# Reshaping a nanobody against a Paracoccaceae oxidase domain

A tyrosine sits in the middle of this binding site, offering both an aromatic face and a hydroxyl group, with hydrophobic strand residues and proline-containing loops nearby. It belongs to our target, a Paracoccaceae protein with a putative pyridoxamine 5'-phosphate oxidase domain. Every structure and binding outcome here comes from computation rather than measurement.

The target sequence is: MPPSLVRFLSRPVMIILGSVDATARPEIARAVGASVDPQTGVIELVVSRWQWPATIANIGASGRIAATFSRPADYETYQIKGRATWREAGAADHEIARAYCRDMLAALMELGMAPGLIAHWQSDRDLVVISLTPDQVFIQTPGPMAGQRIGGTA

The starting nanobody is: QVQLVESGGGLVQPGGSLRLSCAASGSISDFNLRGWYRQAPGKQRELVAHINDFGRTKYADSVKGRFTISRDNAKNTVYLQMNSLKPEDTAVYYCNEWSLISLASGSNDFDEYSSWGQGTQVTVSS

Structure prediction before any mutation:
């Protein structure tokens, strides 16, 4: 994974997860934290199972997710797909979620987003951690490069 | 699903002005990018301007200083004010909405995550 992408993922970017059930019906969830292991490239995503139980069930069944990371100011966007497992969150994972929510709130308020809209997608109840092992990375920033695969040979 | 309807195109002399409108209806998602693309005969469709939920804009270099994009959230309408029009601005102008939520739930194809209007002709000639 390119160092510039690792830096992008470590900033307060919007994180939207996509999964499907057995009938290919899509489910959307929001993550409230992310970290990247620089040695393995594994991405850990902190998610409320209380808020998004269908997404956690879909991961258990399929073992796959797509994660879309988008910067609020200009919609620079990457999509990362791969194999996924999940575990219960511990204390360190809760700290990641608190820091992310604080930083995202500040970023979105600086852009003029109403506080009520921010509250709609956040919960710290019953946190789990999704481990995403990437196998596809795409540029999805609106523009001529949208849909292009990054580093498929690395 | 969102439906987009363009209006305001037409014939204008060089140096003139037009204002395009794009009204959106239906299921409008949060976190969208609304804008205008244009396609001249024999050329590829190109970005003209776009504006996000927060009012942040981007313009093609060829239209900077002459075109202004704006949005009226109460009317779900995006406007393109086109001033100092040149013959090379002649094209069909398409309204577009890109949706982050649709992208996150679907395929990698940009057009599948975008809704398009049917287009409005702008012709700049004497």
């Amino acid at each position: 994974m390119p160092p510039s992408l690792v830096r992008f993922l470590s900033r307060p970017v919007m994180i939207i997860l996509g999964s499907v059930d057995a009938t290919a019906r899509p489910e959307i969830a929001r993550a409230v934290g992310a970290s990247v292991d620089p040695q393995t490239g594994v991405i850990e995503l902190v998610v409320s199972r209380w808020q998004w139980p269908a997404t956690i069930a879909n991961i258990g069944a399929s073992g796959r997710i797509a994660a879309t990371f988008s910067r609020p100011a200009d919609y620079e966007t990457y999509q990362i797909k791969g194999r996924a497992t999940w575990r219960e969150a511990g204390a360190a994972d809760h700290e990641i979620a608190r820091a992310y929510c604080r930083d995202m709130l500040a970023a979105l308020m600086e852009l003029g987003m109403a506080p009520g809209l921010i509250a709609h997608w956040q919960s710290d109840r019953d946190l789990v951690v999704i481990s995403l092992t990437p196998d596809q990375v795409f540029i999805q920033t609106p523009g001529p490069m949208a849909g292009q695969r990054i580093g498929g040979t690395a | 699903q969102v439906q987009l309807v363009e209006s305001g195109g037409g014939l204008v002399q060089p140096g003139g002005s037009l204002r395009l409108s794009c009204a959106a209806s239906g299921s409008i998602s949060d976190f969208n990018l609304r804008g205008w693309y244009r396609q001249a005969p024999g050329k590829q469709r190109e970005l003209v301007a776009h504006i996000n939920d927060f009012g942040r804009t981007k313009y093609a270099d060829s239209v900077k200083g002459r075109f202004t994009i704006s949005r009226d959230n109460a009317k779900n309408t995006v406007y393109l004010q086109m001033n100092s029009l040149k013959p090379e601005d002649t094209a069909v102008y398409y309204c577009n909405e890109w949706s982050l939520i649709s992208l996150a739930s679907g395929s990698n194809d940009f057009d599948e995550y975008s809704s398009w209007g049917q287009g409005t002709q702008v012709t700049v000639s004497s």

Numbering runs sequentially along each chain and follows no antibody scheme. The tyrosine is target Y75, approached by binder L33 in CDR1 and by N52, D53 and F54 in CDR2. CDR3 reaches from W98, also against Y75, across target I16, Q79 and K81. Mutations are always in the binder, and each design is compared with its parent, the best design so far.

## 1. A104→N

Our model suggests that A104→N, in CDR3, hinders recognition of the target. The alanine rests against target I16, whereas asparagine finds no stable partner. The binder shifts, gaining some contacts but losing the backbone hydrogen bond from its L103 to target Q79. A larger, polar group probably suits this hydrophobic spot poorly, and alanine stays.

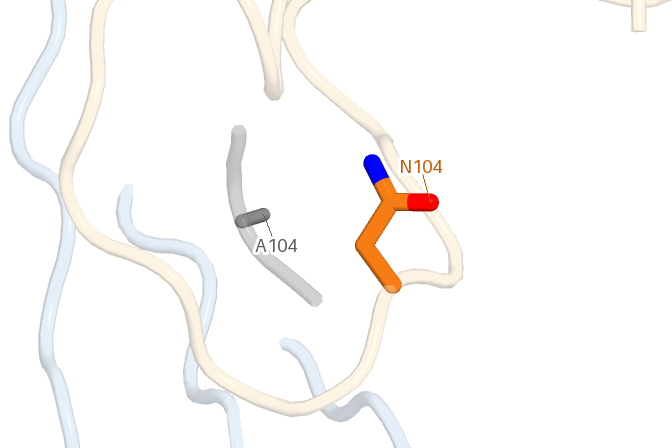
A104→N, with the old binder overlaid on the new pose and no target residue near enough to draw; close-ups show old side chains in gray, new ones in orange and target residues in blue. Throughout, dashed lines are the polar contacts of just the one model drawn; only those that persist from model to model count as bonds in the text.

## 2. N108→Y

The N108→Y variant, also in CDR3, is predicted to bind about as well as the parent. It exchanges a hydrogen bond to target K81 for ring contact with target V20. The two may roughly balance, and the mutation is not kept.

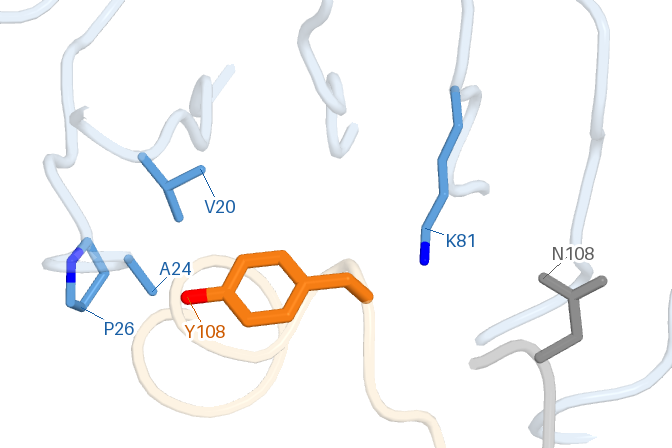
N108→Y near target V20, A24, P26 and K81, with the old binder overlaid on the new pose.

## 3. N32→A and W98→M

Together, N32→A in CDR1 and W98→M in CDR3 greatly weaken predicted binding, and the binder can no longer be placed reliably. In the parent, N32 only grazes target Y75, while W98 lies against Y75 and P142. Losing the broad indole ring is the more obvious suspect, but the pair cannot be separated. Both are dropped.

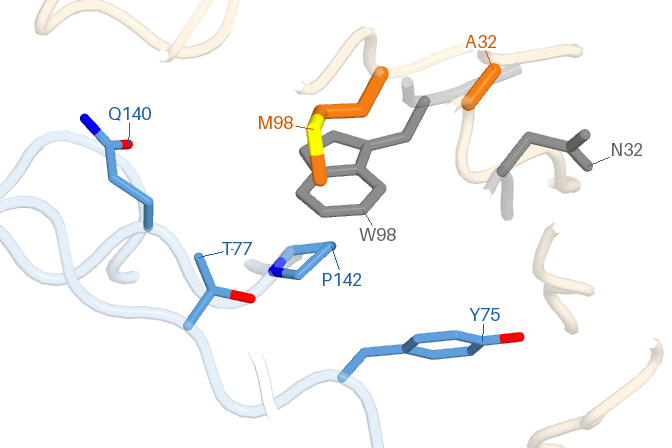
W98→M and N32→A with target Y75, T77, Q140 and P142.

## 4. S105→M

The model suggests that S105→M, in CDR3, has little effect on recognition. Serine touches target I28, and the longer methionine reaches P26 as well. The extra hydrophobic contact brings no evident benefit, so the parent is unchanged.

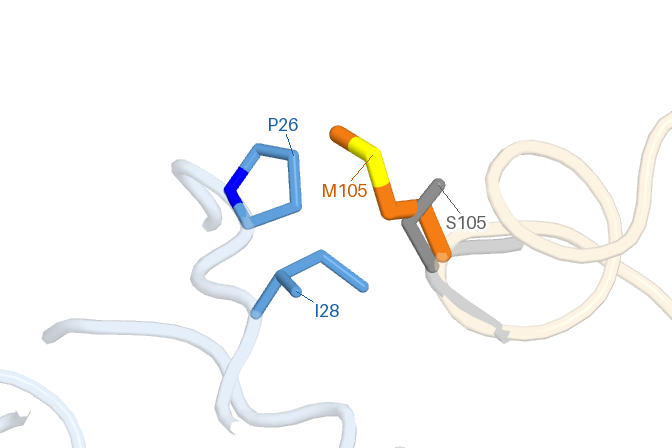
S105→M beside target P26 and I28.

## 5. R56→Y

With R56→Y in CDR2, the nanobody is predicted to be a better binder than the parent. Arginine leans on target L111, while tyrosine settles against A73 and D74. The ring may fit this loop better than a flexible, charged chain does, even though binder N52 loses its hydrogen bond to the A73 backbone. This design becomes the parent.

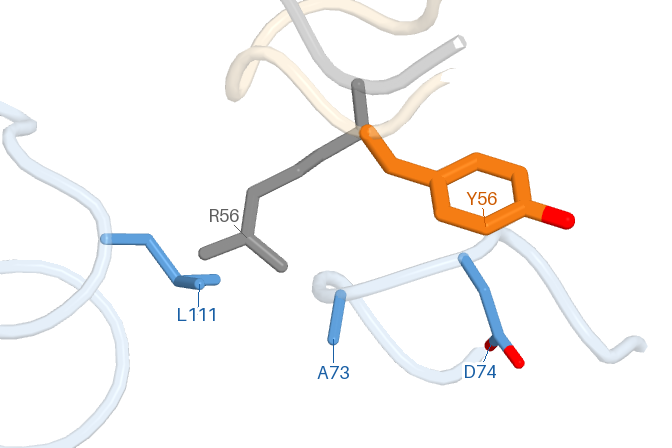
R56→Y with target A73, D74 and L111.

## 6. N52→T

The predicted effect of N52→T, in CDR2, is to weaken binding. In this parent, the asparagine bonds to the backbone of target P72 and touches Y75. The shorter threonine keeps only the Y75 contact, and binder F54 comes away from that ring. New contacts from binder F31 and L100 apparently do not compensate in this setting, so N52 stays.

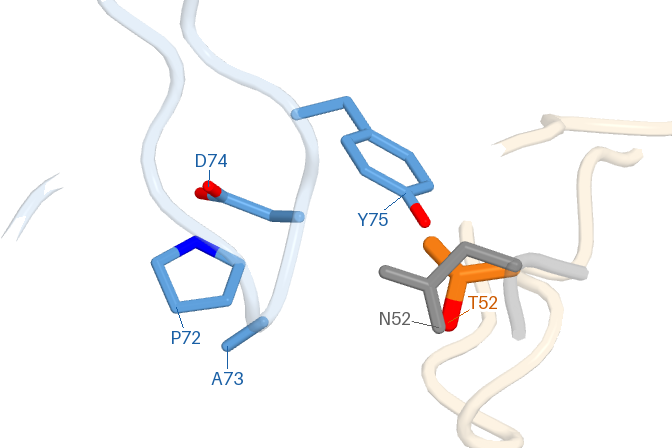
N52→T beside target P72, A73, D74 and Y75.

## 7. A104→G and F110→L

Our model suggests that the CDR3 pair A104→G and F110→L severely hinders recognition, and it yields no dependable binding arrangement. Glycine removes the methyl group that meets target I16 and can loosen the loop, while leucine replaces the ring that meets target A146. Either could be responsible, and neither is kept.

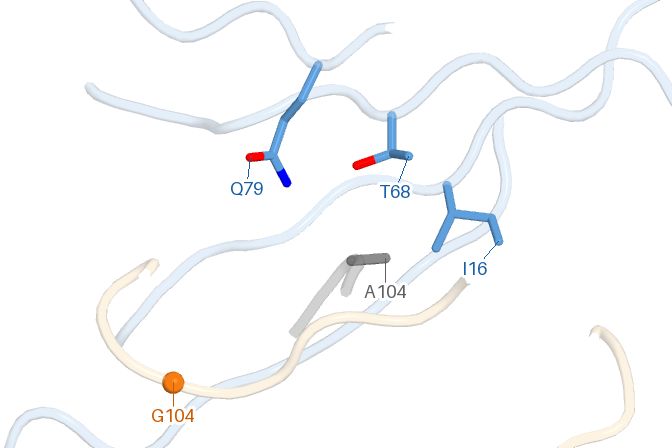
A104→G near target I16, T68 and Q79, with the variant overlaid on the parent's pose.

## 8. L33→A

The L33→A variant, in CDR1, is expected to bind better than the parent. Leucine touches target Y75 and P142, and alanine keeps only P142. However, binder F31 now meets Y75 and M113, and framework Y37 bonds to the backbone of target G143. Although CDR2 gives up some contacts, my reading is that removing bulk lets the surrounding surface seat better. The mutation is carried forward.

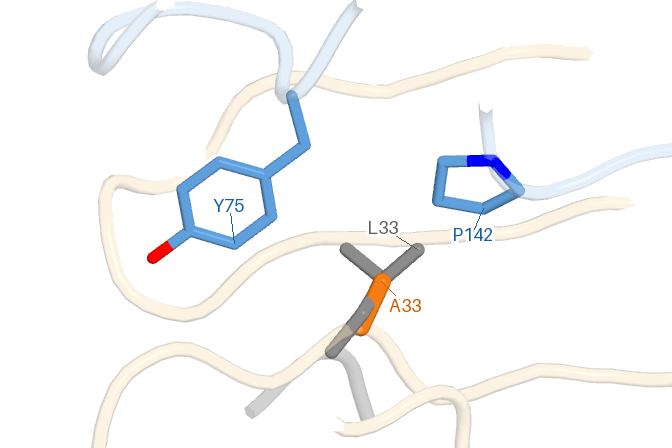
L33→A beside target Y75 and P142.

## 9. N52→T and I101→L

Combining N52→T in CDR2 with I101→L in CDR3 strengthens predicted binding. Threonine retains target Y75 but gives up the asparagine's backbone hydrogen bond, here to A73. Isoleucine only brushes target I16, and leucine brushes I16 and I28. These contacts do not explain the gain.

N52→T alone was unfavorable earlier, so the difference could come from L101, from the A33 now in the parent, or from the combination. Both mutations are kept.

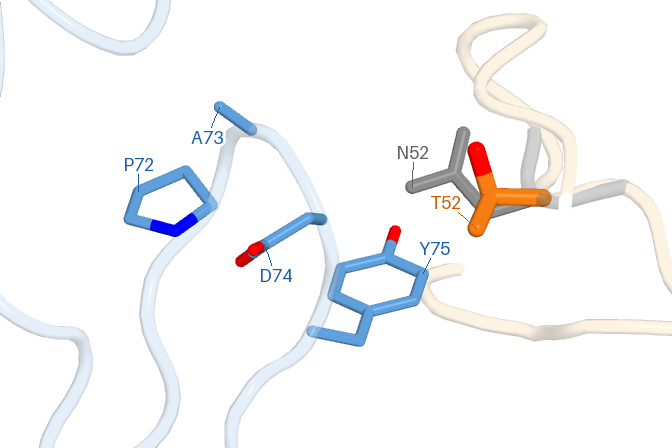
N52→T with target P72, A73, D74 and Y75.

## 10. T52→I

The model suggests that T52→I leaves recognition essentially unaffected. Isoleucine keeps the contact with target Y75 and adds D74. The threonine hydroxyl therefore seems dispensable, but the extra bulk earns nothing, and T52 stays.

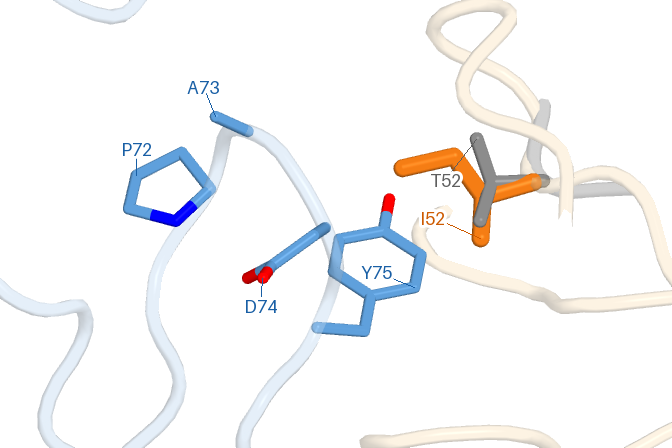
T52→I beside target P72, A73, D74 and Y75.

## 11. N108→F

The N108→F variant is predicted to be a worse binder than the parent. By now N108 bonds to target K81, touches F138 and makes a backbone hydrogen bond to Q140. Phenylalanine lies instead against target G18, S19, V20, I65 and A66, and the neighboring backbone bonds rearrange. Tyrosine was tolerated in the starting design, perhaps because the asparagine had less to lose there. N108 is retained.

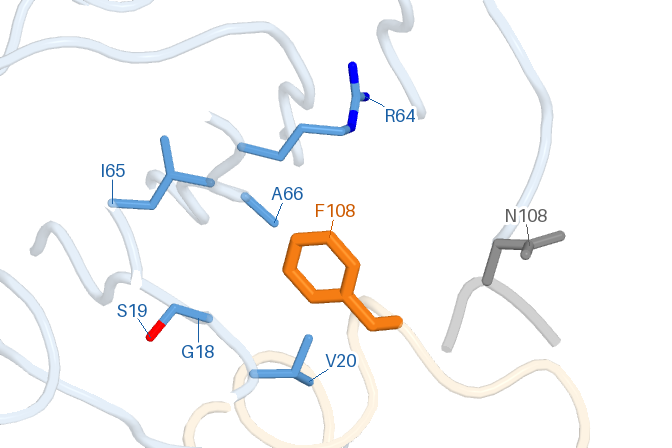
N108→F near target G18, S19, V20, R64, I65 and A66, with the old binder overlaid on the new pose.

## 12. A104→F and N108→L

Together, A104→F and N108→L sharply weaken predicted binding. The phenylalanine extends beyond target I16 to I28 and T68, while leucine loses the asparagine's hydrogen bonds and only skims Q79 and K81. Binder S107 and Y113 also lose their bonds to target Q79 and Q140. This design alone cannot apportion the damage, and it is discarded.

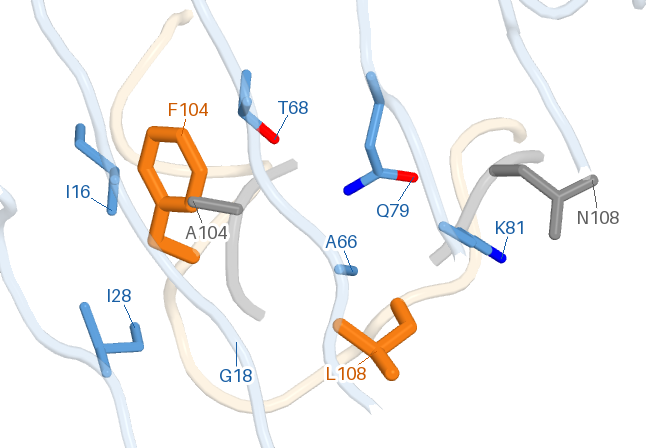
A104→F and N108→L among target I16, G18, I28, A66, T68, Q79 and K81.

## 13. T52→L and F110→W

Our model suggests that T52→L with F110→W strongly hinders recognition. Each larger residue gains contact, leucine with target D74 and tryptophan with P142. Yet binder L47, D53 and F54 lose their packing against target P144, Y75 and L111, respectively. One or both may be pushing their neighbors off the surface, and the parent stands.

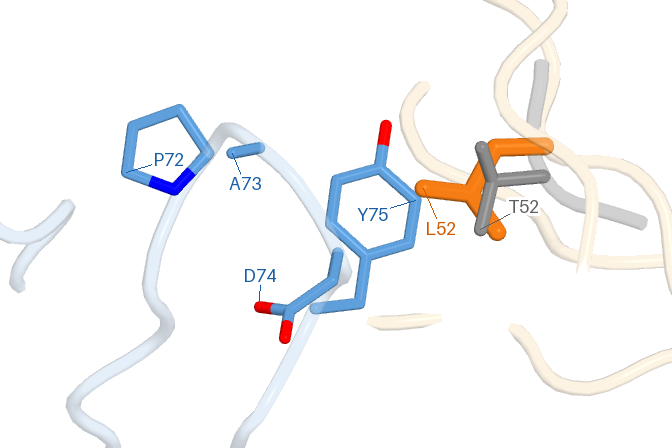
T52→L beside target P72, A73, D74 and Y75.

## 14. A104→F

With A104→F alone, the nanobody is predicted to bind far worse than the parent. The ring spreads from target I16 across L17, G18, I28 and T68, but binder G106 and S107 lose their backbone bonds to target K81 and Q79. It probably wedges CDR3 away from that strand. This mutation could account for the loss in design 12 by itself, and alanine stays.

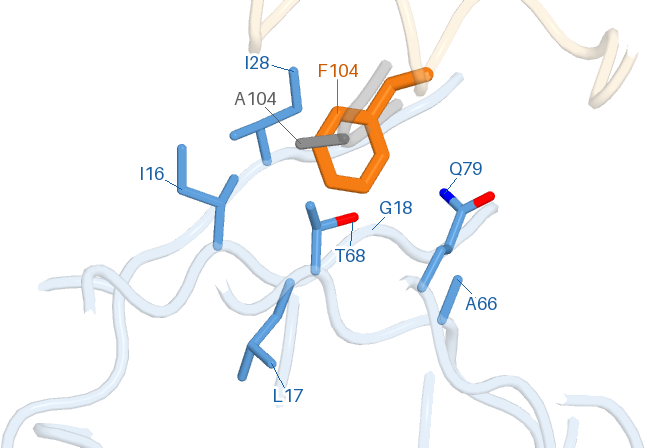
A104→F among target I16, L17, G18, I28, A66, T68 and Q79.

## 15. N32→P

The predicted effect of N32→P, in CDR1, is to weaken binding greatly. Both residues make only glancing contact with target Y75, but binder D53 loses its hydrogen bond and packing there, and S107 loses its bond to target Q79. Proline restricts the backbone and lacks an amide hydrogen, so it may disturb how the loops sit. Asparagine may also have a supporting role, which would fit design 3. N32 is retained.

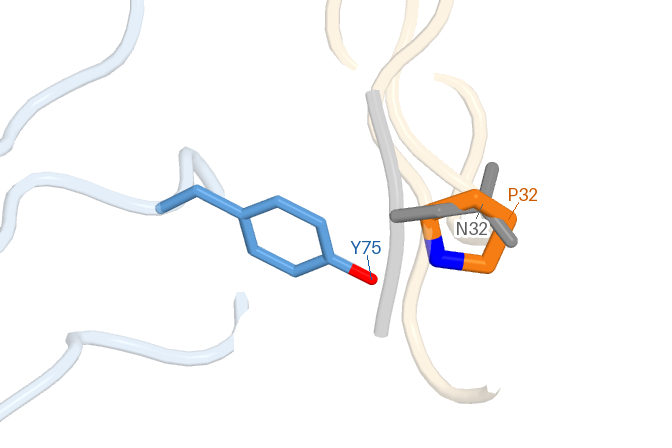
N32→P near target Y75.

## 16. L100→N

The model suggests that L100→N, in CDR3, severely hinders recognition, leaving no trustworthy placement for the binder. Leucine nestles against target M14, I16 and S70. Asparagine is similar in size but polar, which points to hydrophobic burial as the likely requirement. Leucine stays.

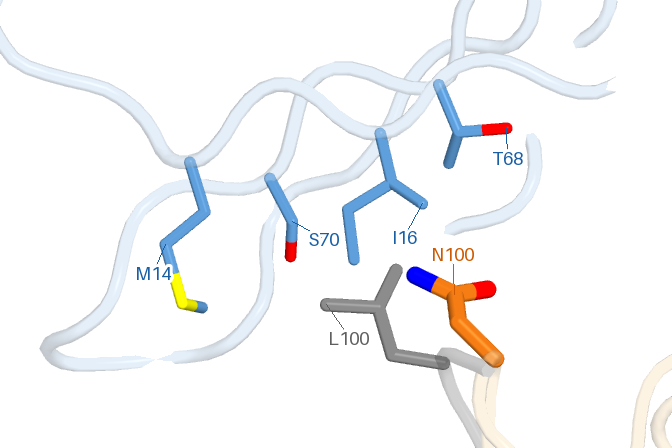
L100→N near target M14, I16, T68 and S70, with the variant overlaid on the parent's pose.

## 17. T52→V and F54→V

The CDR2 variant carrying T52→V and F54→V is predicted to bind worse than the parent. V52 keeps target Y75 and adds D74, while V54 trades the phenylalanine's contacts with Y75 and L111 for A73 and M113. Binder F31 also leaves Y75. Since isoleucine was tolerated at 52, I suspect the lost ring, though no design isolates it. Neither mutation is kept.

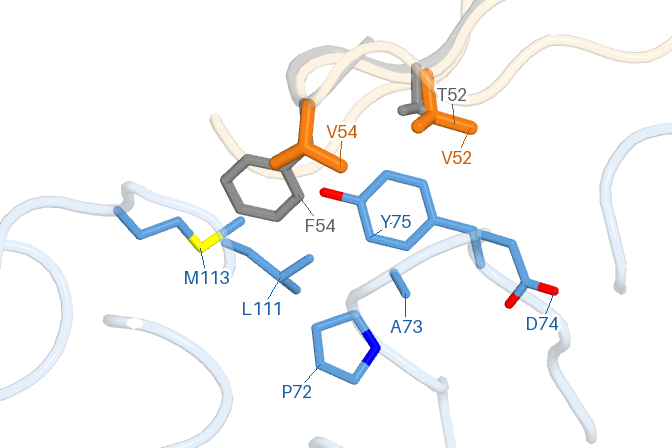
F54→V and T52→V with target P72, A73, D74, Y75, L111 and M113.

## What this target wants

The best design overall is design 9, carrying L33→A, N52→T, R56→Y and I101→L. It is predicted to bind far better than the starting nanobody, with a confidently modelled interface.

Its sequence is: QVQLVESGGGLVQPGGSLRLSCAASGSISDFNARGWYRQAPGKQRELVAHITDFGYTKYADSVKGRFTISRDNAKNTVYLQMNSLKPEDTAVYYCNEWSLLSLASGSNDFDEYSSWGQGTQVTVSS

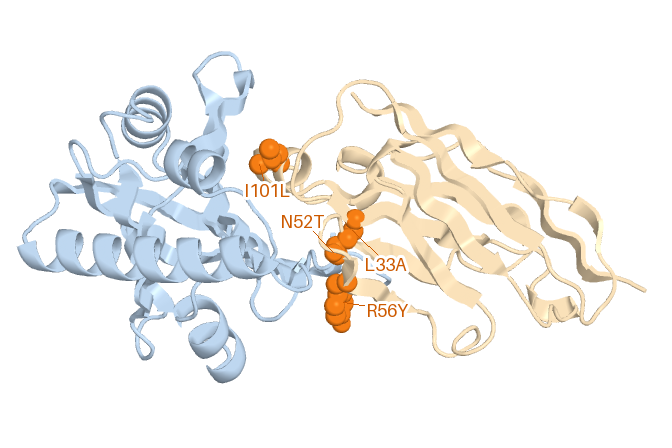
The final complex, with the target in pale blue, the binder in pale orange and side chains that differ from the start as orange spheres.

The predictions favor surrounding target Y75 with the binder's aromatic F31, F54 and W98, with D53 bonding to it, although none of these was mutated alone. Nearby, they favor a small residue at binder position 33 and tyrosine at 56, against target D74. Position 52 depends on its context, accepting threonine or isoleucine in the final background.

In CDR3, they favor hydrophobic leucine at 100 and compact alanine at 104, both against target I16. The backbone of binder L103, G106 and S107 bonds to target Q79 and K81, and asparagine at 108 adds bonds to K81 and Q140.

The predictions argue against asparagine at 100 or 104, phenylalanine at 104 or 108, and proline at 32. Larger side chains often touch more of this target without improving predicted binding, so added bulk is best avoided where it displaces neighboring contacts.